# A nanobody against an AMP-dependent synthetase/ligase domain-containing protein

The target is an AMP-dependent synthetase/ligase domain-containing protein from Nitrobacteraceae.

Target sequence, possibly a single domain: MSAPEQLTDLANMVRERAKTRGDAIAYEFEGRQTSFSEFDIKTNRVANALIAMGIKPGERIAYLGKNSDFYFELLMGAMKAKVVMAPVNWRLAGPEIAFIVSDCKAPVLFVGPEFITQVRNIKSQLPDVRTVITTEGGAPEWQDFMAWRDAANASDPKDPDQPEGHRDPALYVGHHGQRSKARSATILTWPKPP

Starting nanobody, numbered sequentially along the chain: QVQLVESGGGLVQPGGSLRLSCAASRSLSIFAYIGWYRQAPGKERESVASHMPGRSPVYADSVKGRFTISRDNAKNTVYLQMNSLKPEDTAVYYCTTYSKSEKSVSWGQGTQVTVSS

Predicted complex (target, then binder):
Amino acid sequence: MSAPEQLTDLANMVRERAKTRGDAIAYEFEGRQTSFSEFDIKTNRVANALIAMGIKPGERIAYLGKNSDFYFELLMGAMKAKVVMAPVNWRLAGPEIAFIVSDCKAPVLFVGPEFITQVRNIKSQLPDVRTVITTEGGAPEWQDFMAWRDAANASDPKDPDQPEGHRDPALYVGHHGQRSKARSATILTWPKPP
Amino acid sequence: QVQLVESGGGLVQPGGSLRLSCAASRSLSIFAYIGWYRQAPGKERESVASHMPGRSPVYADSVKGRFTISRDNAKNTVYLQMNSLKPEDTAVYYCTTYSKSEKSVSWGQGTQVTVSS
């Protein structure tokens, strides 16, 4: 089973848990606890925000940041929108980051607070990036993740109120969940339980 | 290991021109990215120009139309033609490359460009 197919199963598990035991803690990060209900809602908003930006299924978005609860929100939200997330290793030098982001043709770059300066310094080298979104603020010239996410609809993209393809979710993720050309060695795993 | 050596910097009057050269110890064909960065005193290092095979060259807004990146594959040399120079172009200019196959970035030692008003 490929990593994208595992993520599809995880998204369906989160949906199921949100219905049956939404108050249970799905994960904890640096003392912040997120319930299954909260995670389901936040990732619905991420998915809808991506769709509202006009990002199509199979297209890529790039993430330059450390692992965090925002990373997992983005990863799951991208999967719900059938968008491929390309995590970029934050230890890489600017020229390699510029190549990787450009090679995957990502129209959106999410950036962690530690890497705002680096992205400013290479931004001119990212011709396909239309929008930069900071995960934890710190750059007034760019959008903020929480404000961007929270302006979007909380409905599950698979709900009757949102168009849903009649296609197998595994097909959208597994067969065309294309490897990011980013040199991510991260194995997509559930965050360790508290 | 790829070595990069810049030359061609110097002192120039506003409105003048300089051509920077960057000699690479390896064939330019191994690089997925070639580029120029600069760092002015008290400022952060910023990208100036770059080229990825199969794409058009890309320039910082502050230099667009004045600077041109180019290459001579036979000499393993990357160039930056800088025209209509301004005092704000004063900086140390660094050549940089990325080899996809070696997953490595290389930097030159830098060459000083000073545009005195």

All structures and binding outcomes described here are computed predictions, and none comes from an experiment.

## Around the target's P95 and F99

The first trial makes the substitution T96I in the binder's CDR3, where the threonine rests against the target's P95. The change is predicted to diminish binding sharply, so the starting design remains the current lead. The variant cannot be placed on the target with confidence. Isoleucine is larger than threonine and lacks its hydroxyl, and it may crowd the proline ring.

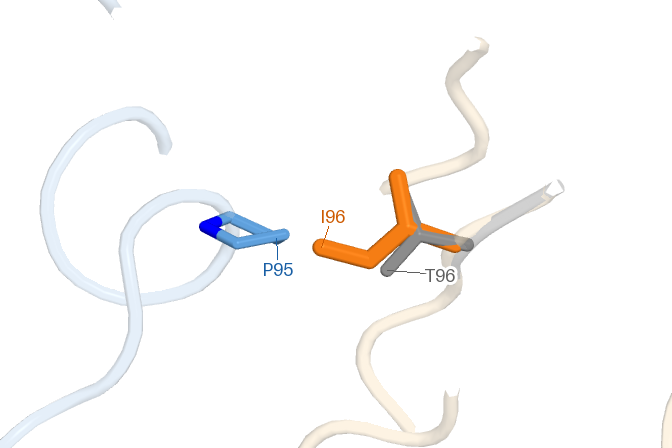
T96I is laid onto the earlier design's pose beside target P95, with the old side chain in gray, the new one in orange and the target residue in blue. Only one of the repeated predictions is pictured each time, with dashes for its possible hydrogen bonds; the text counts only contacts that most of the models share.

In CDR1, A32V alters an alanine that touches the target's F99. This substitution is predicted to boost binding, and the variant becomes the current lead. V32 meets the same phenylalanine, and its two extra methyl groups probably cover the aromatic ring more fully.

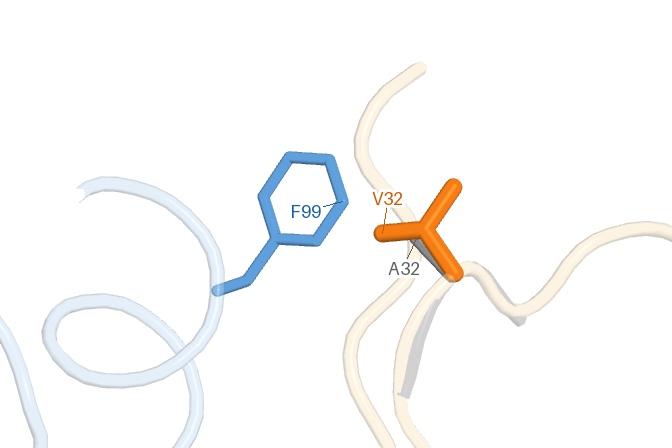
A32V is shown next to target F99.

T96S returns to the binder threonine that lies against target P95. The prediction is for diminished binding, and T96 stays. Serine only grazes the proline, although binder S47 gains hydrogen bonds to the target's S124 and the backbone of its N121. The threonine methyl group seems to supply packing that these bonds do not replace.

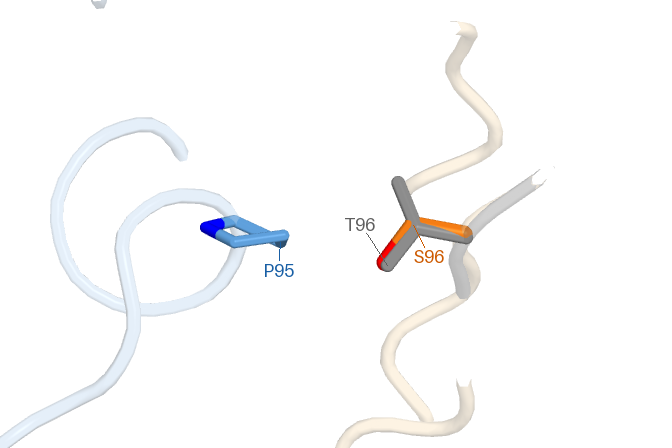
T96S is shown beside target P95.

Y33M replaces a CDR1 tyrosine that also leans on target P95. It is predicted to diminish binding and is not kept. The methionine reaches target P95, A98 and F99, while contacts shift elsewhere. Among the changes, binder E44 gains a hydrogen bond to target N121, binder S47 loses one to target Q125, and binder M52 leaves target A98. A flexible chain may touch more residues yet support the surrounding interface less well than a rigid ring.

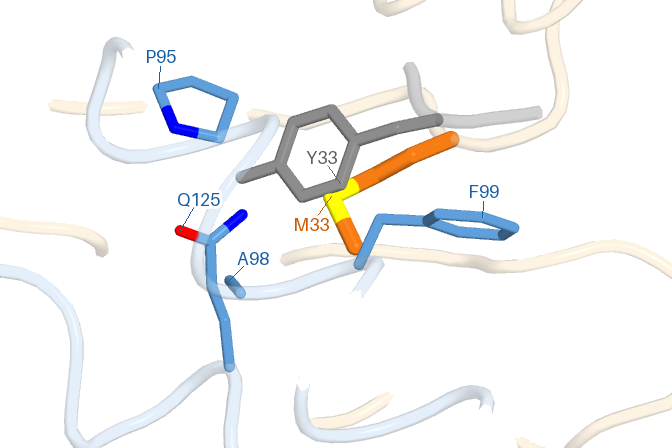
Y33M is shown with target P95, A98, F99 and Q125.

V32T/Y33Q changes the adjacent CDR1 residues that contact target F99 and P95, respectively. Together the substitutions are predicted to diminish binding greatly, and the current lead stands. No reliable complex emerges. Both put polar groups against nonpolar rings, which is a plausible cause, but their separate effects are unknown.

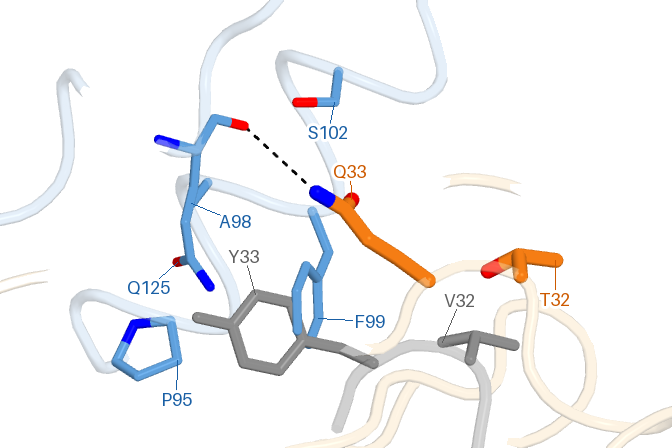
V32T/Y33Q is shown among target P95, A98, F99, S102 and Q125.

## The target's helices, from E96 across to Q125

The next trial is V58A/Y98F. In the binder's CDR2, V58 lies against target Q125 and P127. In CDR3, Y98 packs against target E96 and F99 and forms a hydrogen bond to the glutamate. The pair is predicted to boost binding, and both substitutions join A32V in the current lead. A58 only brushes target S124 and Q125, while F98 keeps the ring's packing without the hydrogen bond. That bond therefore looks dispensable, but the contacts do not explain the gain, and neither substitution can take sole credit.

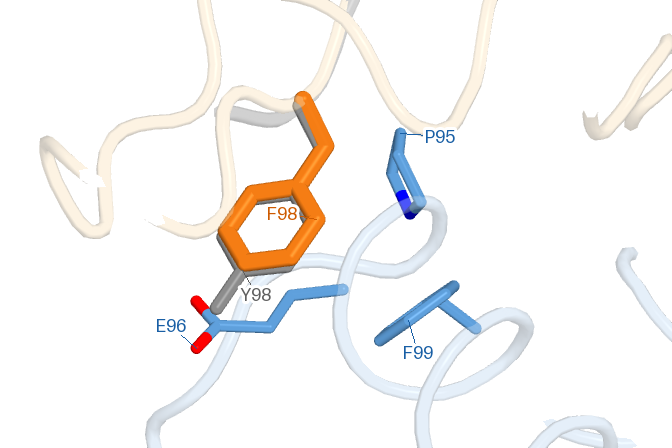
Y98F is shown with target P95, E96 and F99.

Y33S/Y59F alters two binder tyrosines. In the current lead, Y33 touches target P95 and Q125 and hydrogen-bonds to the latter, whereas Y59 in CDR2 scarcely reaches target S124. Predicted binding is greatly diminished, and both tyrosines are retained. The variant has no dependable placement on the target. Removing the ring that spans P95 and Q125 is the likelier cause, although Y59F is not tested alone.

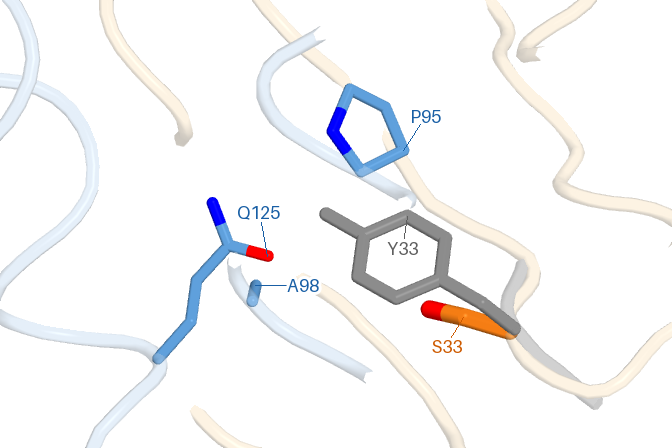
Y33S is laid onto the earlier design's pose near target P95, A98 and Q125.

V105Q exchanges a CDR3 valine that sits against target A93 and P95. Glutamine here is predicted to diminish binding severely and is set aside. No bound arrangement is modelled with confidence. A long side chain ending in an amide probably suits this small nonpolar patch poorly, since the alanine and proline side chains offer it no hydrogen bonds.

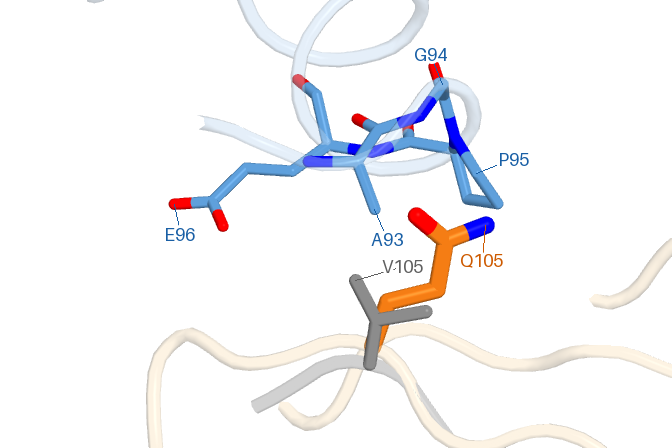
V105Q is laid onto the earlier design's pose beside target A93, G94, P95 and E96.

Y59N/V105P changes the same valine, next to target A93 and P95, along with the tyrosine that grazes target S124. The combination is predicted to diminish binding, leaving the current lead unchanged. P105 keeps the valine's partners and adds target E96, binder N59 makes a backbone hydrogen bond to target S124, and binder A58 meets target Q125. However, binder T96 loses contact with target P95, binder S47 stops packing against Q125, and binder R45 loses its backbone hydrogen bond to target N121. Proline's constrained backbone may disturb CDR3, though the asparagine could also contribute.

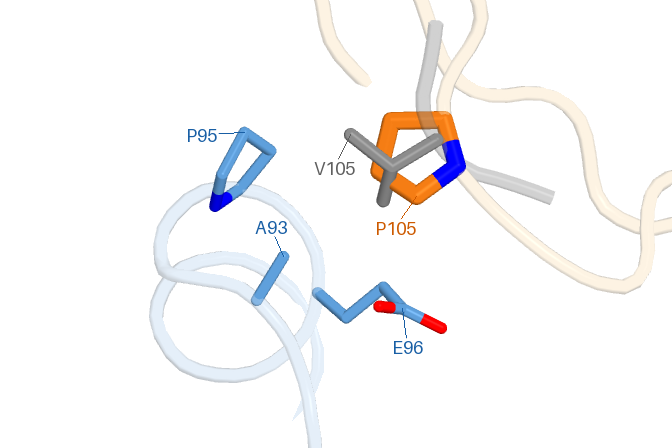
V105P is shown with target A93, P95 and E96.

Y33E/S50G replaces two binder neighbours of target Q125: the tyrosine that hydrogen-bonds to it and also covers target P95, and a CDR2 serine that rests against it. This trial is predicted to diminish binding steeply, and neither substitution is adopted. The complex is too uncertain for contacts to be assigned. Glutamate would bring a charge close to the proline and glycine would remove a side chain from the interface, so either could be costly.

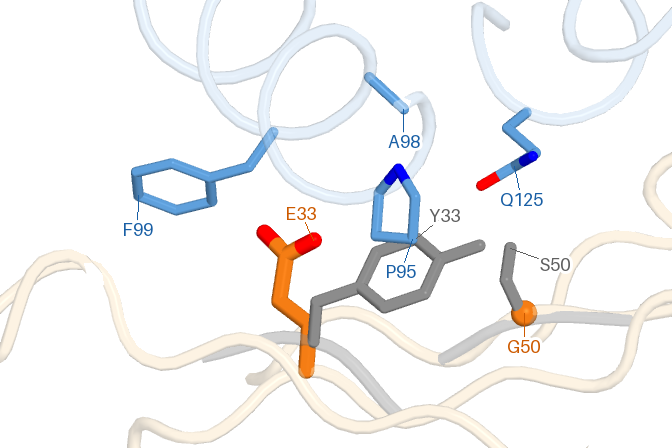
Y33E/S50G is laid onto the earlier design's pose with target P95, A98, F99 and Q125.

## The nonpolar patch around target F99

V32F/T96L changes the binder valine on target F99 and the binder threonine on target P95. The pair is expected to diminish binding by a wide margin and is dropped. No convincing docked arrangement results. Both replacements are hydrophobic but larger, so crowding is a reasonable inference and would agree with T96I. The trial does not show whether F32 alone would be tolerated.

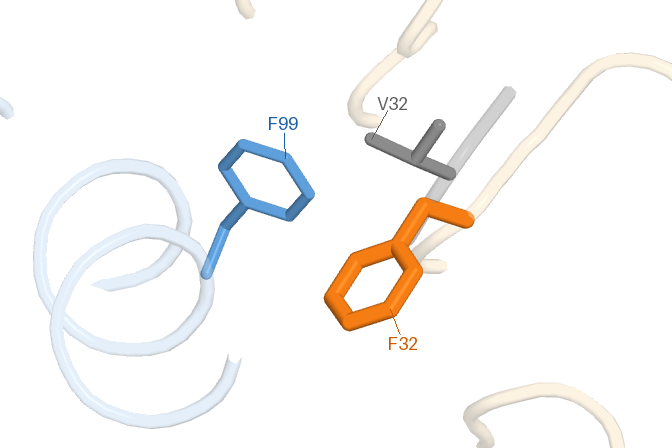
V32F is shown next to target F99.

F98K acts on the CDR3 ring that lies against target E96 and F99. On its own, it is predicted to diminish binding sharply, so F98 remains. Although lysine could in principle pair with the glutamate, the variant finds no trustworthy position on the target. Aromatic packing appears to matter more here than a complementary charge.

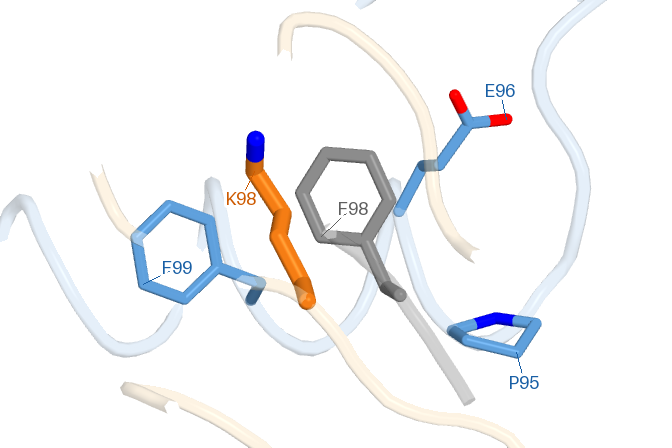
F98K is shown with target P95, E96 and F99.

In CDR2, M52S replaces a methionine that stretches across target A98, F99 and S102. Binding is predicted to be much diminished, and the current lead keeps M52. The variant's binding mode is unresolved. Serine is probably too short and too polar to cover the stretch of helix that methionine reaches.

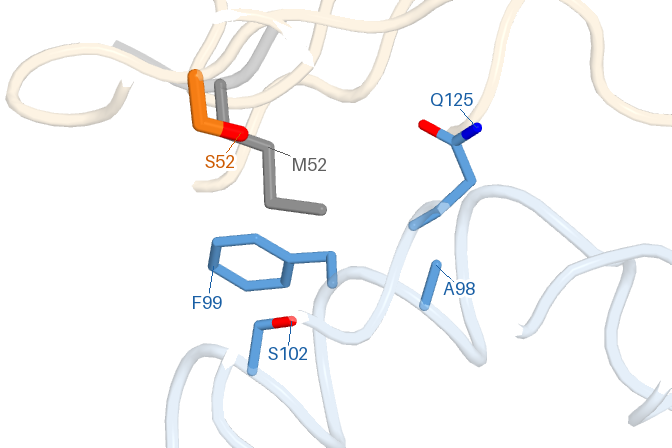
M52S is shown among target A98, F99, S102 and Q125.

## Where CDR2 meets target Q125

S50H/F98R changes the binder serine against target Q125 and the binder phenylalanine against target E96 and F99. These substitutions are predicted to diminish binding and are not carried forward. The nanobody is modelled in a different pose, in which H50 hydrogen-bonds to the backbone of target P140, and R98 forms a salt bridge with target D144 and touches target M146. The new side chains presumably fit the original site poorly, and their contacts elsewhere do not appear to compensate.

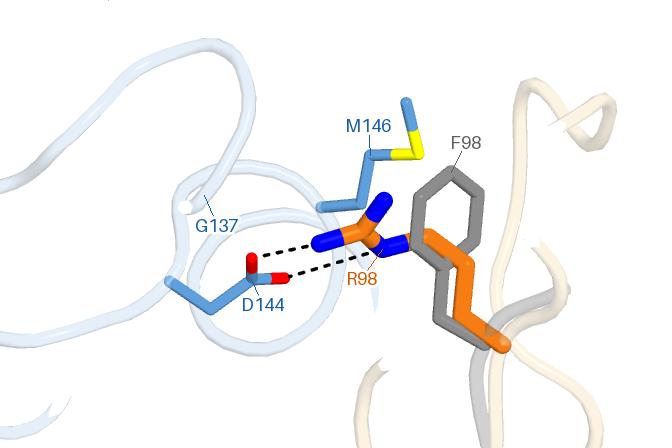
F98R is shown with target G137, D144 and M146, with the earlier binder laid onto the variant's pose.

S50A alters only the serine that rests on target Q125. Alanine is predicted to boost binding and enters the current lead. A50 still touches Q125, and binder A58 now does too. Binder R55 gains a hydrogen bond to target S102. Binder S47 gains a backbone hydrogen bond to target N121 as binder R45 loses one, and S47 no longer packs against Q125. The serine hydroxyl had no hydrogen bond to the target in the preceding lead, so removing it may lower the cost of burying this position.

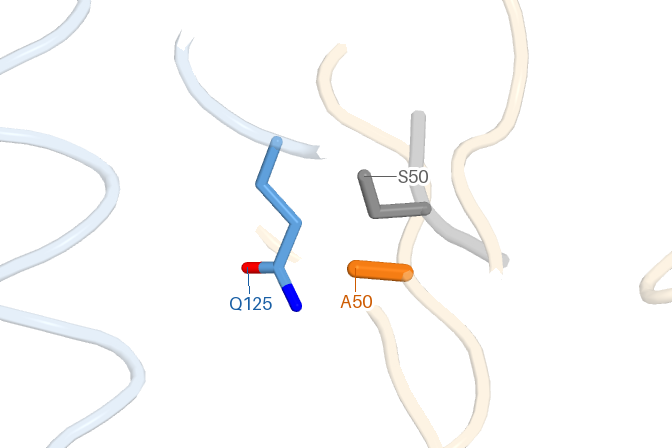
S50A is shown beside target Q125.

## The interface as a whole

The best design carries A32V/S50A/V58A/Y98F. Together these substitutions are predicted to boost binding greatly over the starting nanobody, and the interface is modelled with moderate confidence.

Final sequence: QVQLVESGGGLVQPGGSLRLSCAASRSLSIFVYIGWYRQAPGKERESVAAHMPGRSPAYADSVKGRFTISRDNAKNTVYLQMNSLKPEDTAVYYCTTFSKSEKSVSWGQGTQVTVSS

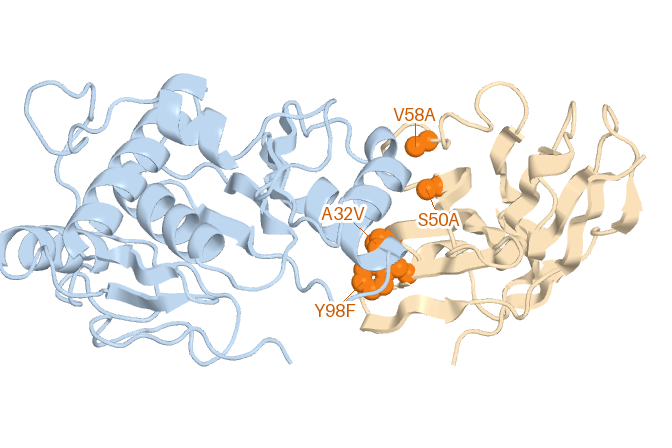
The final complex is shown with the target in pale blue, the binder in pale orange and the side chains that differ from the start as orange spheres.

The predictions favor a binder that closely covers the target's P95 and F99 with side chains of well-matched size. Around P95, they prefer tyrosine at binder position 33, threonine at 96 and valine at 105, supported by the untested framework residues Y37 and W107. Position 96 seems especially tight in its requirements, since both serine and isoleucine fare worse. Around F99, they prefer valine to alanine at binder position 32, along with the long nonpolar chain of methionine at 52 and an aromatic ring at 98, where a hydroxyl appears unnecessary.

Near target Q125, small side chains are favored: alanine at binder position 50, and perhaps at 58, which is changed only together with 98. The modelled polar contacts gather on this side. Binder Y33 and S47 hydrogen-bond to target Q125, while binder R55 hydrogen-bonds to target S102 and forms a salt bridge with target D128, although no trial varies S47 or R55.

The predictions argue against removing the ring at binder position 33, adding bulk at 96, or placing polar or charged side chains at 52, 98 or 105. They favor modest adjustments, on the scale of a methyl or hydroxyl group or two, that preserve the nonpolar cover over the target's P95 and F99.